The target is a tetratricopeptide repeat protein from Brachyspira, possibly a single domain of it: CNLGQYEEAIKDYNKTMELDHNESSDVYNNRGIAKYNLGQHEEAIKDYNKAIELNPNESAAYNNRGAAKKKLGQYEDALKDCKNALELCPNDKLFKENIKNIQNQYGLR

The starting binder is a nanobody, numbered sequentially along its chain: EVQLQASGGGLVQAGGSLRLSCAASRSIFSINLMGWYRQAPGKQRELVASIFSNGDTIYPDSVKGRFAISRDNAENTVYLQMNSLKPEDTAVYYCNTQRDVTDQFWGQGTQVTVSS

Predicted structure:
């Protein structure tokens, strides 16, 4: 991926967020995705936390937070987040695959 | 599995315009982020434009004001309107879909060549 271009784009996105006091869960989740793609996994988690606070049923935010936690070596916490995403969307093949990958690669149940 | 087909490339003179399109083979209802990237020979692939399902857009400074991304969720299609084209815009352009950070798909590229 071309990571250098996301830094400039994130600045524009952050300005929009600063001007809107009623930000939706989707906006924080999207900002977290951009930060994750830049490798800013701790900062992405903060955005995902806010997305989940605003909408506890946002299954994508749990999955995304799990991916960021995995990058930080927090494998048990990552697995919990991915399982929460699947619980919210039980037929989601991607969430099932993500859970299996963590379990197999890191020996977790 | 999502299959992406980019089209609309070609040869254009500097200052001209082109419109690229990229259709997904499956419903994009669950696709959150769609985007365009480009890669010139010998260079790394770089972001050109992104659009989230809520309509938010992202552009790097190199194309801001000249390129516009849009999407049609009903037609599973993302578009890139490229205006005021420069020879530096010459590259293979790729579309990309991303539901979340763990689910990315890339299309076949379309060549854009801008002559001086």
């Amino acid at each position: 991926c071309n990571l250098g271009q996301y830094e400039e784009a994130i600045k524009d996105y952050n300005k929009t967020m600063e001007l809107d006091h009623n930000e939706s869960s989707d906006v924080y989740n999207n900002r977290g995705i951009a930060k994750y793609n830049l490798g800013q996994h701790e900062e992405a988690i903060k955005d995902y936390n806010k997305a989940i606070e605003l909408n506890p049923n946002e299954s994508a935010a749990y999955n995304n937070r799990g991916a960021a936690k995995k990058k930080l070596g927090q494998y048990e916490d990552a697995l919990k987040d991915c399982k929460n995403a699947l619980e919210l969307c039980p037929n989601d093949k991607l969430f099932k695959e993500n859970i299996k990958n963590i379990q197999n690669q890191y020996g977790l149940r | 599995e999502v299959q992406l087909q980019a089209s609309g490339g070609g040869l254009v003179q500097a200052g001209g315009s082109l419109r690229l399109s990229c259709a997904a083979s499956r419903s994009i209802f669950s696709i959150n982020l769609m985007g365009w990237y480009r890669q010139a020979p010998g260079k790394q692939r770089e972001l050109v434009a992104s659009i989230f399902s809520n309509g938010d857009t992202i552009y790097p400074d190199s194309v801001k004001g000249r390129f516009a991304i849009s999407r049609d969720n009903a037609e599973n299609t993302v578009y890139l309107q490229m205006n005021s084209l420069k020879p530096e815009d010459t590259a293979v352009y790729y579309c990309n879909t991303q539901r979340d950070v763990t689910d990315q798909f890339w299309g076949q590229g379309t060549q854009v060549t801008v002559s001086s």

Every structure and outcome here reflects a computer model's view of the interface, and none was measured in a lab.

The first trial, F52I+Q98R, was predicted to hinder binding. In the starting design, F52 in CDR2 rested against target Y13 and N30, while Q98 in CDR3 hydrogen-bonded to target N37. The variant had no reliable pose, so there were no new contacts to read. Losing the ring or replacing a neutral amide with a long, charged arginine could each have been responsible.

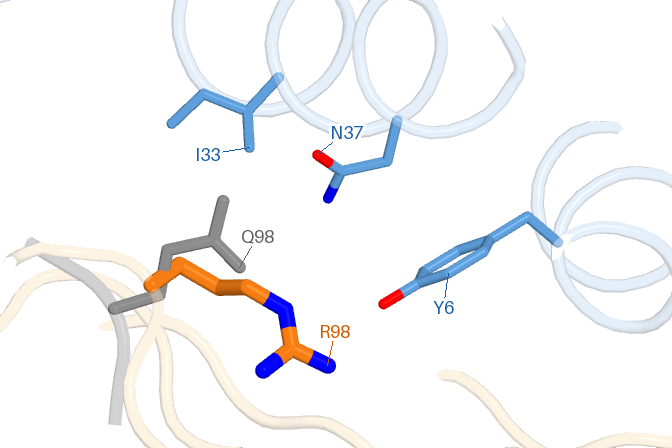
Q98R laid onto the earlier pose near target Y6, I33 and N37, with the old side chain gray, the new one orange and target residues blue. Throughout, dashed lines are the polar contacts of just the one model drawn; the text goes by what most predictions agree on, which may be fewer bonds.

For F52N+Q104F, the computed binding call was a loss. The ring at 52 became a small amide, and Q104 in CDR3, which had only grazed target N37, became aromatic. Again the binder could not be placed with confidence, leaving the blame unassigned.

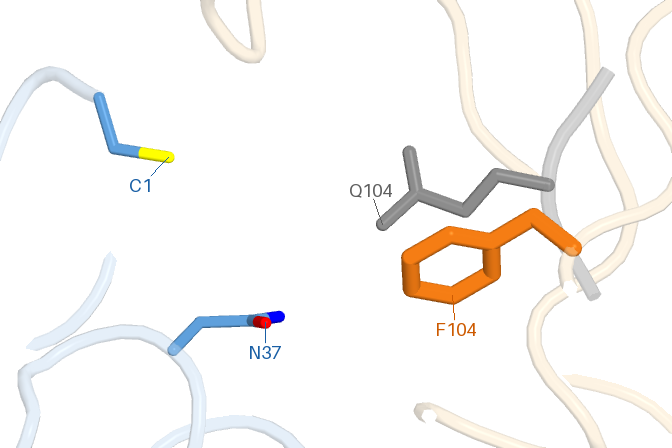
Q104F with target C1 and N37.

With the starting design still the baseline, F52E+R99Y lowered predicted affinity. It put a charge where the ring had packed and removed CDR3's R99, which formed a salt bridge with target D92 and leaned on target L94. No dependable pose emerged.

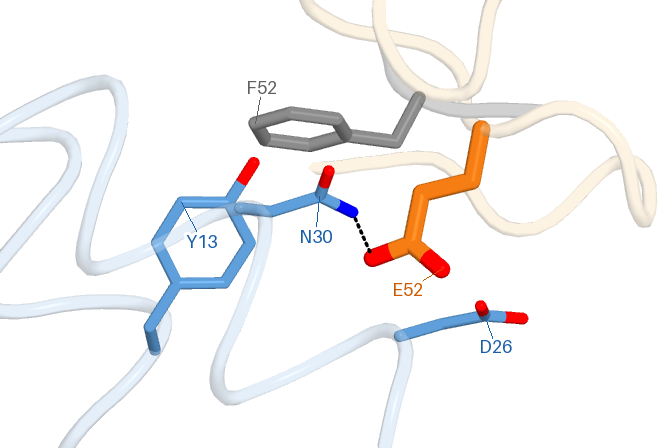
F52E with target Y13, D26 and N30.

In trial 4, D100N+V101F amounted to a predicted setback. Within CDR3, D100 had hydrogen-bonded to target N63, and V101 had nestled against target I33, Y36 and N64, with a backbone hydrogen bond to N64. The variant's placement was uncertain. A phenyl ring may have been too large for the valine's niche, though the lost charge at 100 could also have mattered.

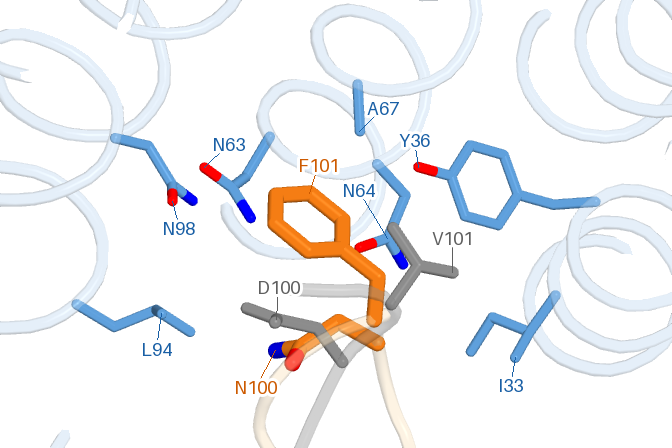
D100N+V101F with target I33, Y36, N63 and N64.

For the I31T+T102N variant, predicted affinity rose. I31 in CDR1 had made no lasting contact, whereas T31 packed against target D26 and made a backbone hydrogen bond to target N30. In CDR3, N102 kept the threonine's hydrogen bonds to target N63 and N98, and its packing moved from N98 to L94. The whole binder shifted too, bringing its L33 against target N30 and letting its S53 hydrogen-bond to that residue through backbone and side chain. This closer fit around N30 may explain the gain, and the pair of swaps became part of the working design.

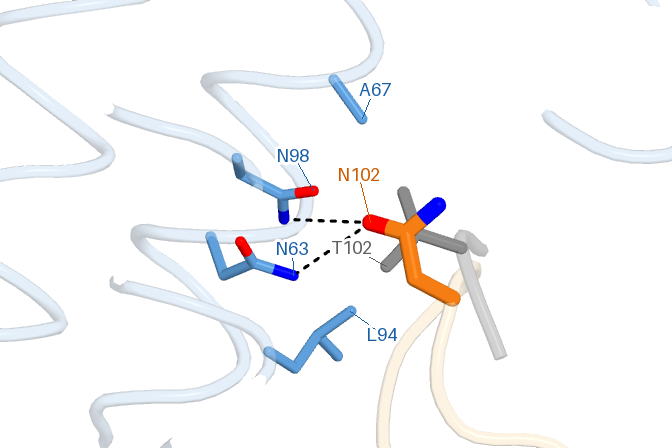
T102N with target N63, L94 and N98.

What L33F+F52L produced was much tighter predicted binding. L33 in CDR1 had touched target N30 and I33, and the larger phenylalanine also reached A34. Position 52 moved from target Y13 and N30 to N30 and R31. As the pose shifted again, binder D56 and I58 let go of target Y13 and Y6, respectively. The framework took hold instead, with binder Y37 hydrogen-bonding to target N37 and binder L47 packing against target N37 and L38. Moving bulk from 52 to 33 apparently seated the nanobody better along this helix, although neither swap was tested alone. Both were carried forward.

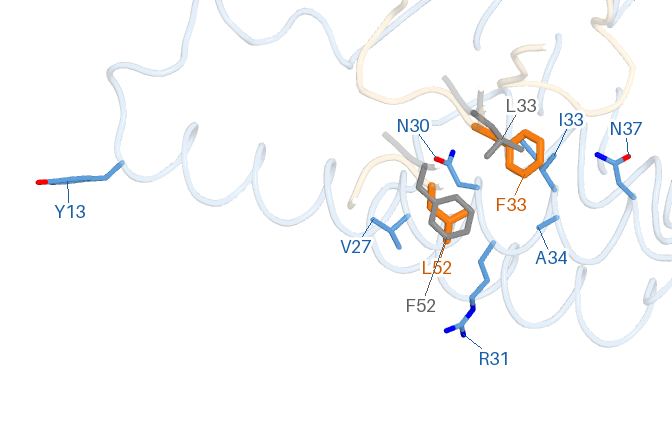
L33F+F52L with target N30, R31, I33 and A34.

For this binder, D100T was predicted to be about neutral. The aspartate had packed against target A60 and hydrogen-bonded to N63, while threonine kept A60, dropped the bond and picked up L94. Position 100 seemed able to trade a polar contact for a nonpolar one, but the working design stayed as it was.

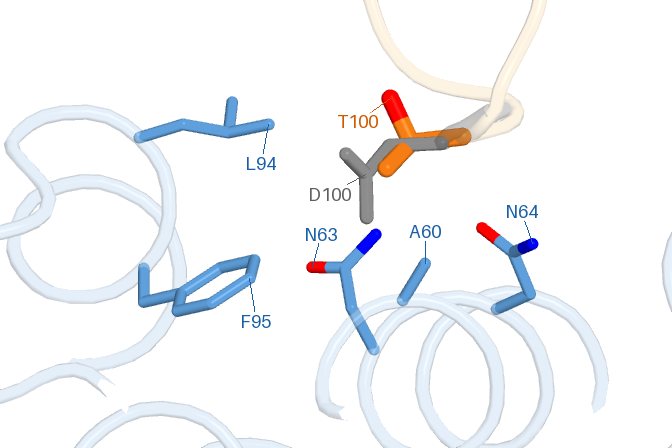
D100T with target A60, N63 and L94.

The computed call for S30R+F33L was a loss. Neither serine nor arginine at CDR1 position 30 engaged the target steadily. Leucine at 33 reached the same target residues as phenylalanine, N30, I33 and A34, yet binder L47 lost target N37 and binder I58 lost target A34. The ring may have helped position those other side chains, though an effect of the arginine could not be excluded.

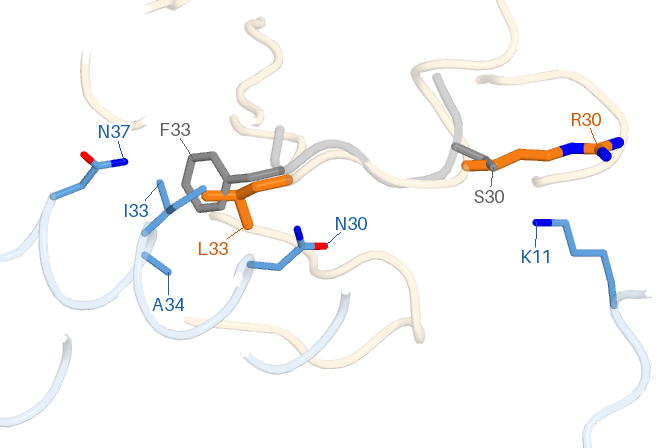
S30R+F33L with target N30, I33 and A34.

Against the working design, D100V+N102D raised predicted affinity. Valine at 100 kept the packing on target A60 and gave up the hydrogen bond to N63. N102 had by now been left touching only target L94, and aspartate kept that contact while restoring hydrogen bonds to N63 and N98. A carboxylate is a good acceptor for asparagine amides, so moving the acid along the loop plausibly gave it better partners. The swaps were kept together.

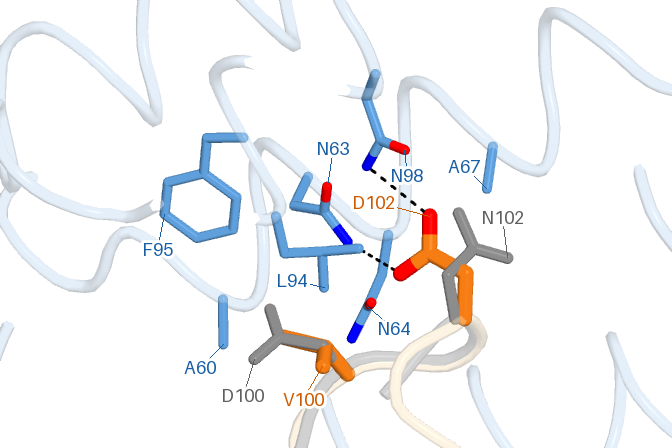
D100V+N102D with target A60, N63, L94 and N98.

In trial 10, S30E+N32D proved a large predicted setback. In CDR1, S30 had been out of steady contact and N32 had only brushed target N30, and the new acids did no more than brush it. The losses lay elsewhere: binder S53's backbone bond to target N30, binder I58's packing on target A34 and binder D102's bond to target N63. Added negative charge near target D26 and E58 may have unsettled the pose.

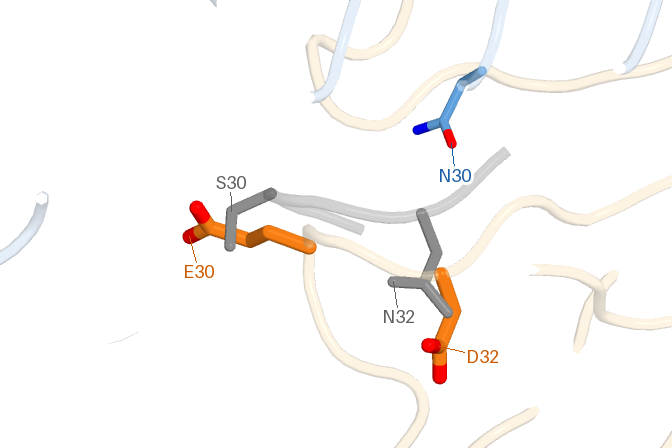
S30E+N32D with target N30.

For the S50T+I58Y variant, modelled affinity fell sharply. Both CDR2 positions faced target A34 before and after, 50 lightly and 58 more fully. However, binder S53 lost its backbone and side-chain hydrogen bonds to target N30. Larger side chains over the small alanine may have propped the loop away from the helix.

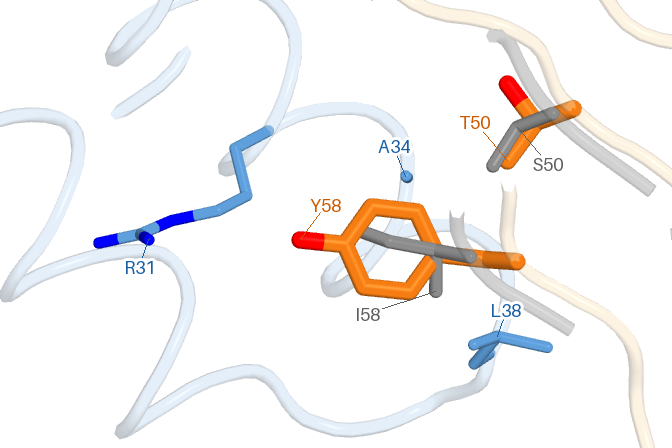
S50T+I58Y with target R31, A34 and L38.

T31R+D103Y produced essentially unaltered predicted binding. T31 was by then only skimming target D26 and N30, whereas arginine formed salt bridges with D26 and E58 and a backbone hydrogen bond to N30. In CDR3, D103 had packed against target L94, and tyrosine found no stable contact. The effects may have cancelled, or the new salt bridges may have added little. Neither swap was kept.

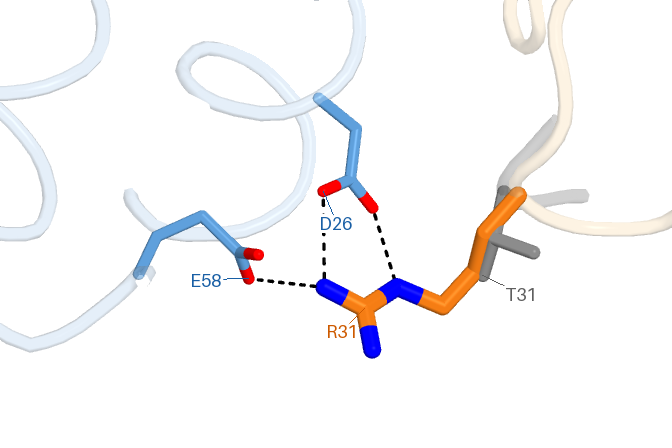
T31R with target D26 and E58.

On its own, D102F was predicted to hinder binding. Aspartate had hydrogen-bonded to target N63 and N98 and touched L94, and phenylalanine held on to none of them. Despite the nearby leucine, this spot appeared to need a polar group.

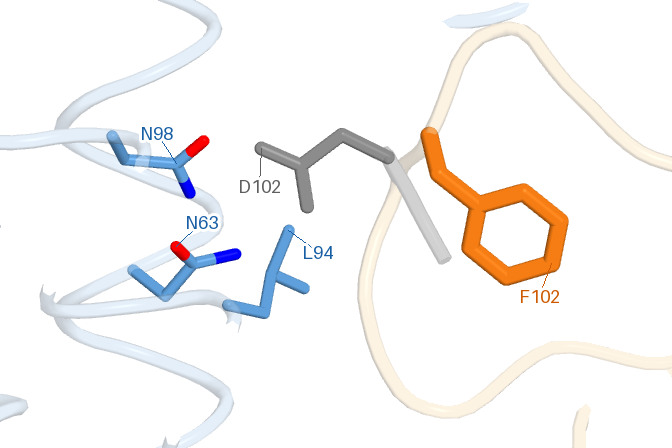
D102F with target N63, L94 and N98.

The computed call for R99N was a heavy loss. In the working design, R99 no longer paired with target D92. It formed salt bridges with target D26 and E58, along with backbone hydrogen bonds to N29 and N64. With asparagine, which is short and uncharged, no convincing pose remained. Since this was the only swap, it marked the arginine as a likely anchor.

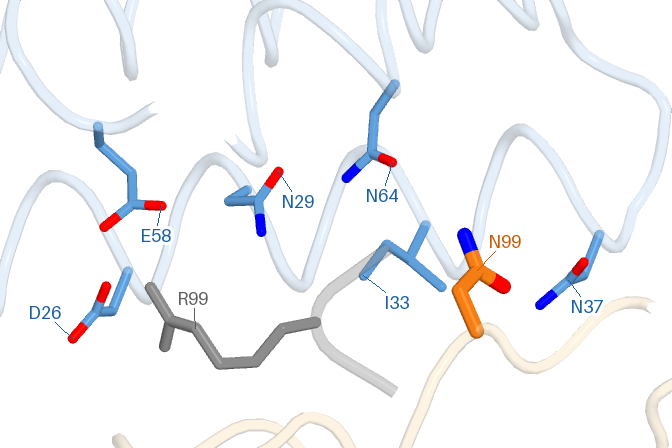
R99N laid onto the earlier pose, with target D26, N29, E58 and N64.

Relative to the working design, I58F lowered predicted affinity steeply. Isoleucine had packed against target A34, and phenylalanine touched R31 as well, but binder S53 lost its backbone hydrogen bond to target N30. This echoed the variant with tyrosine at 58, suggesting that a ring here disturbs CDR2 even when it gains contact of its own.

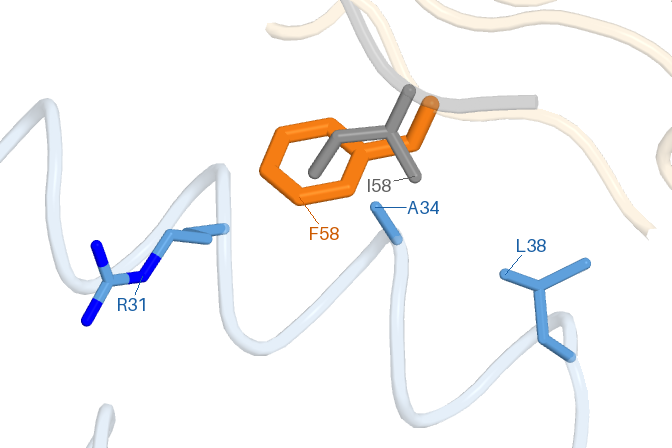
I58F with target R31, A34 and L38.

In trial 16, F33L+Q98Y came out as a major predicted setback. F33 had covered target N30, I33 and A34, while Q98 had packed against I33 and hydrogen-bonded to N37. The binder slid to a different pose, with L33 against target Q5 and Y6 and making a backbone hydrogen bond to Y13, and Y98 just grazing target Y6, N30 and I33. Binder V100 gained target L94, but binder Y37 and L47 lost target N37, and binder L52 lost target N30. F33L had caused no such slide in trial 8, so the tyrosine probably contributed.

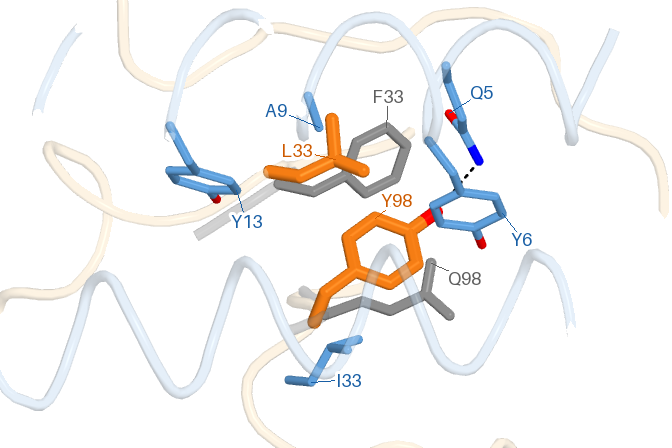
F33L+Q98Y with target Q5, Y6, Y13 and I33, the old binder laid onto the new pose.

For the R99F+D102Y variant, predicted affinity fell a long way. Rings replaced both the arginine that paired with target D26 and E58 and the aspartate that bonded to target N63 and N98. The binder had no trustworthy pose, consistent with the earlier single swaps that removed either charge.

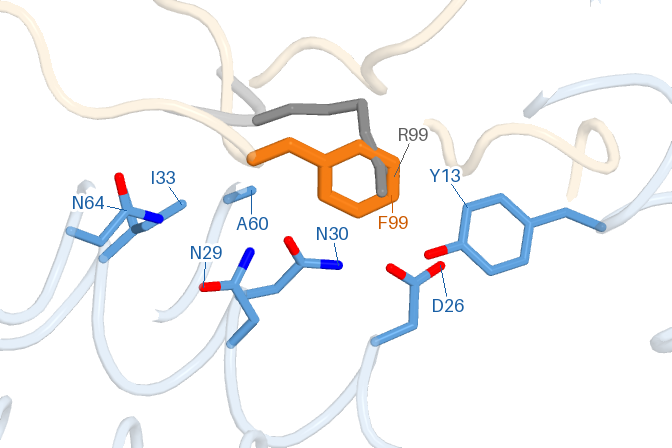
R99F with target D26, N29 and N64.

What F33W+S50L produced was much weaker predicted binding. F33 had fitted against target N30, I33 and A34, with S50 lightly touching the same alanine. Enlarging both left no well-defined complex, perhaps because there was too little room over the helix.

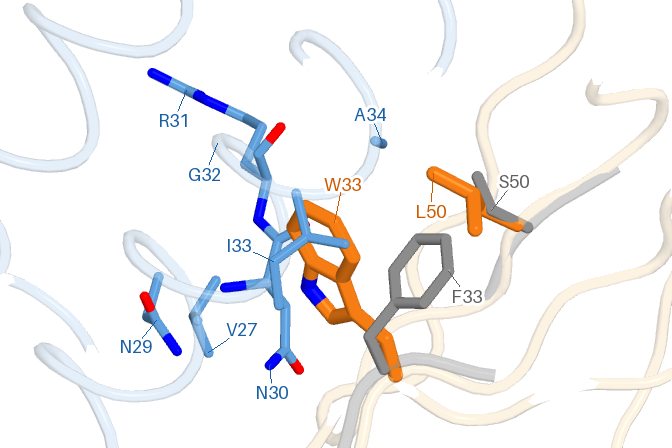
F33W+S50L laid onto the earlier pose, with target N30, I33 and A34.

For this binder, D102E was predicted to help binding. Glutamate made the same hydrogen bonds to target N63 and N98 as aspartate and also packed against L94, so the contacts alone did not explain the gain. The extra methylene may have let the carboxylate reach its partners more comfortably. This swap was kept.

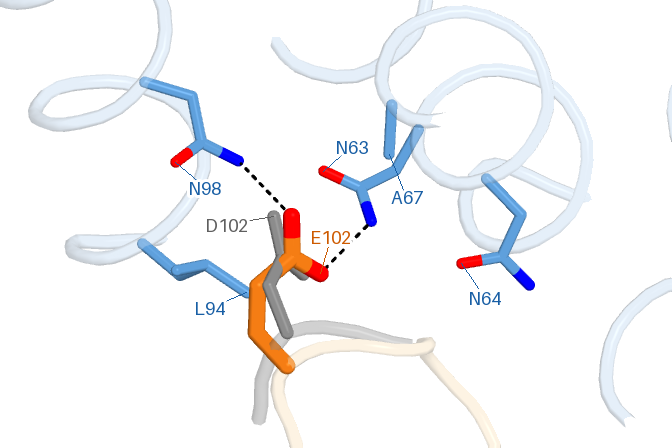
D102E with target N63, L94 and N98.

That made the best design overall, with a confidently modelled interface and far better predicted binding than the start. It carried I31T+L33F+F52L+D100V+T102E: EVQLQASGGGLVQAGGSLRLSCAASRSIFSTNFMGWYRQAPGKQRELVASILSNGDTIYPDSVKGRFAISRDNAENTVYLQMNSLKPEDTAVYYCNTQRVVEDQFWGQGTQVTVSS

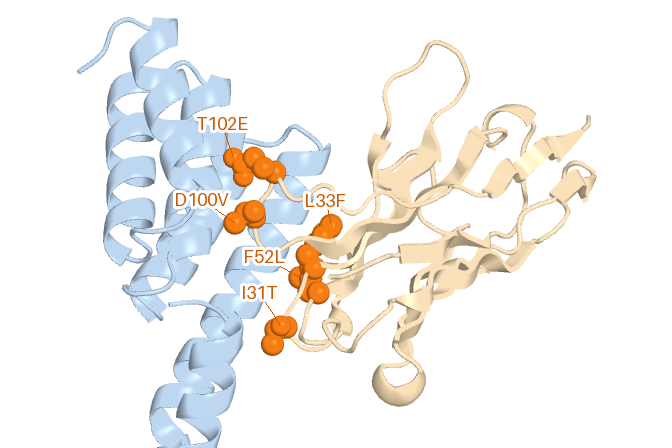
The final complex, with the target pale blue, the binder pale orange and the side chains that differ from the start as orange spheres.

The predictions favor a binder that lies closely along the target helix running from N30 to L38. The best fit came with phenylalanine at binder position 33 over target N30, I33 and A34, leucine at 52 against target N30 and R31, and isoleucine at 58 against target R31 and A34. Binder S53 supplied hydrogen bonds to target N30, binder Y37 and Q98 bonded to target N37, and binder L47 and P60 covered target L38.

In CDR3, they favor arginine at 99 for the target's acidic D26 and E58, and an acid at 102, preferably glutamate, for target N63 and N98. Between these, compact valines suited the surface, V100 against target A60, N63 and L94, and V101 against target I33, Y36 and N64.

The clearest things to avoid, on these predictions, are losing R99 and placing a ring at 58 or 102. Variants with acids at 30 and 32, or with more bulk at 50, 98 or 101, also fared worse, although those swaps were only tried in pairs. Extra contacts were worth little when they came at the cost of the hydrogen bonds to target N30.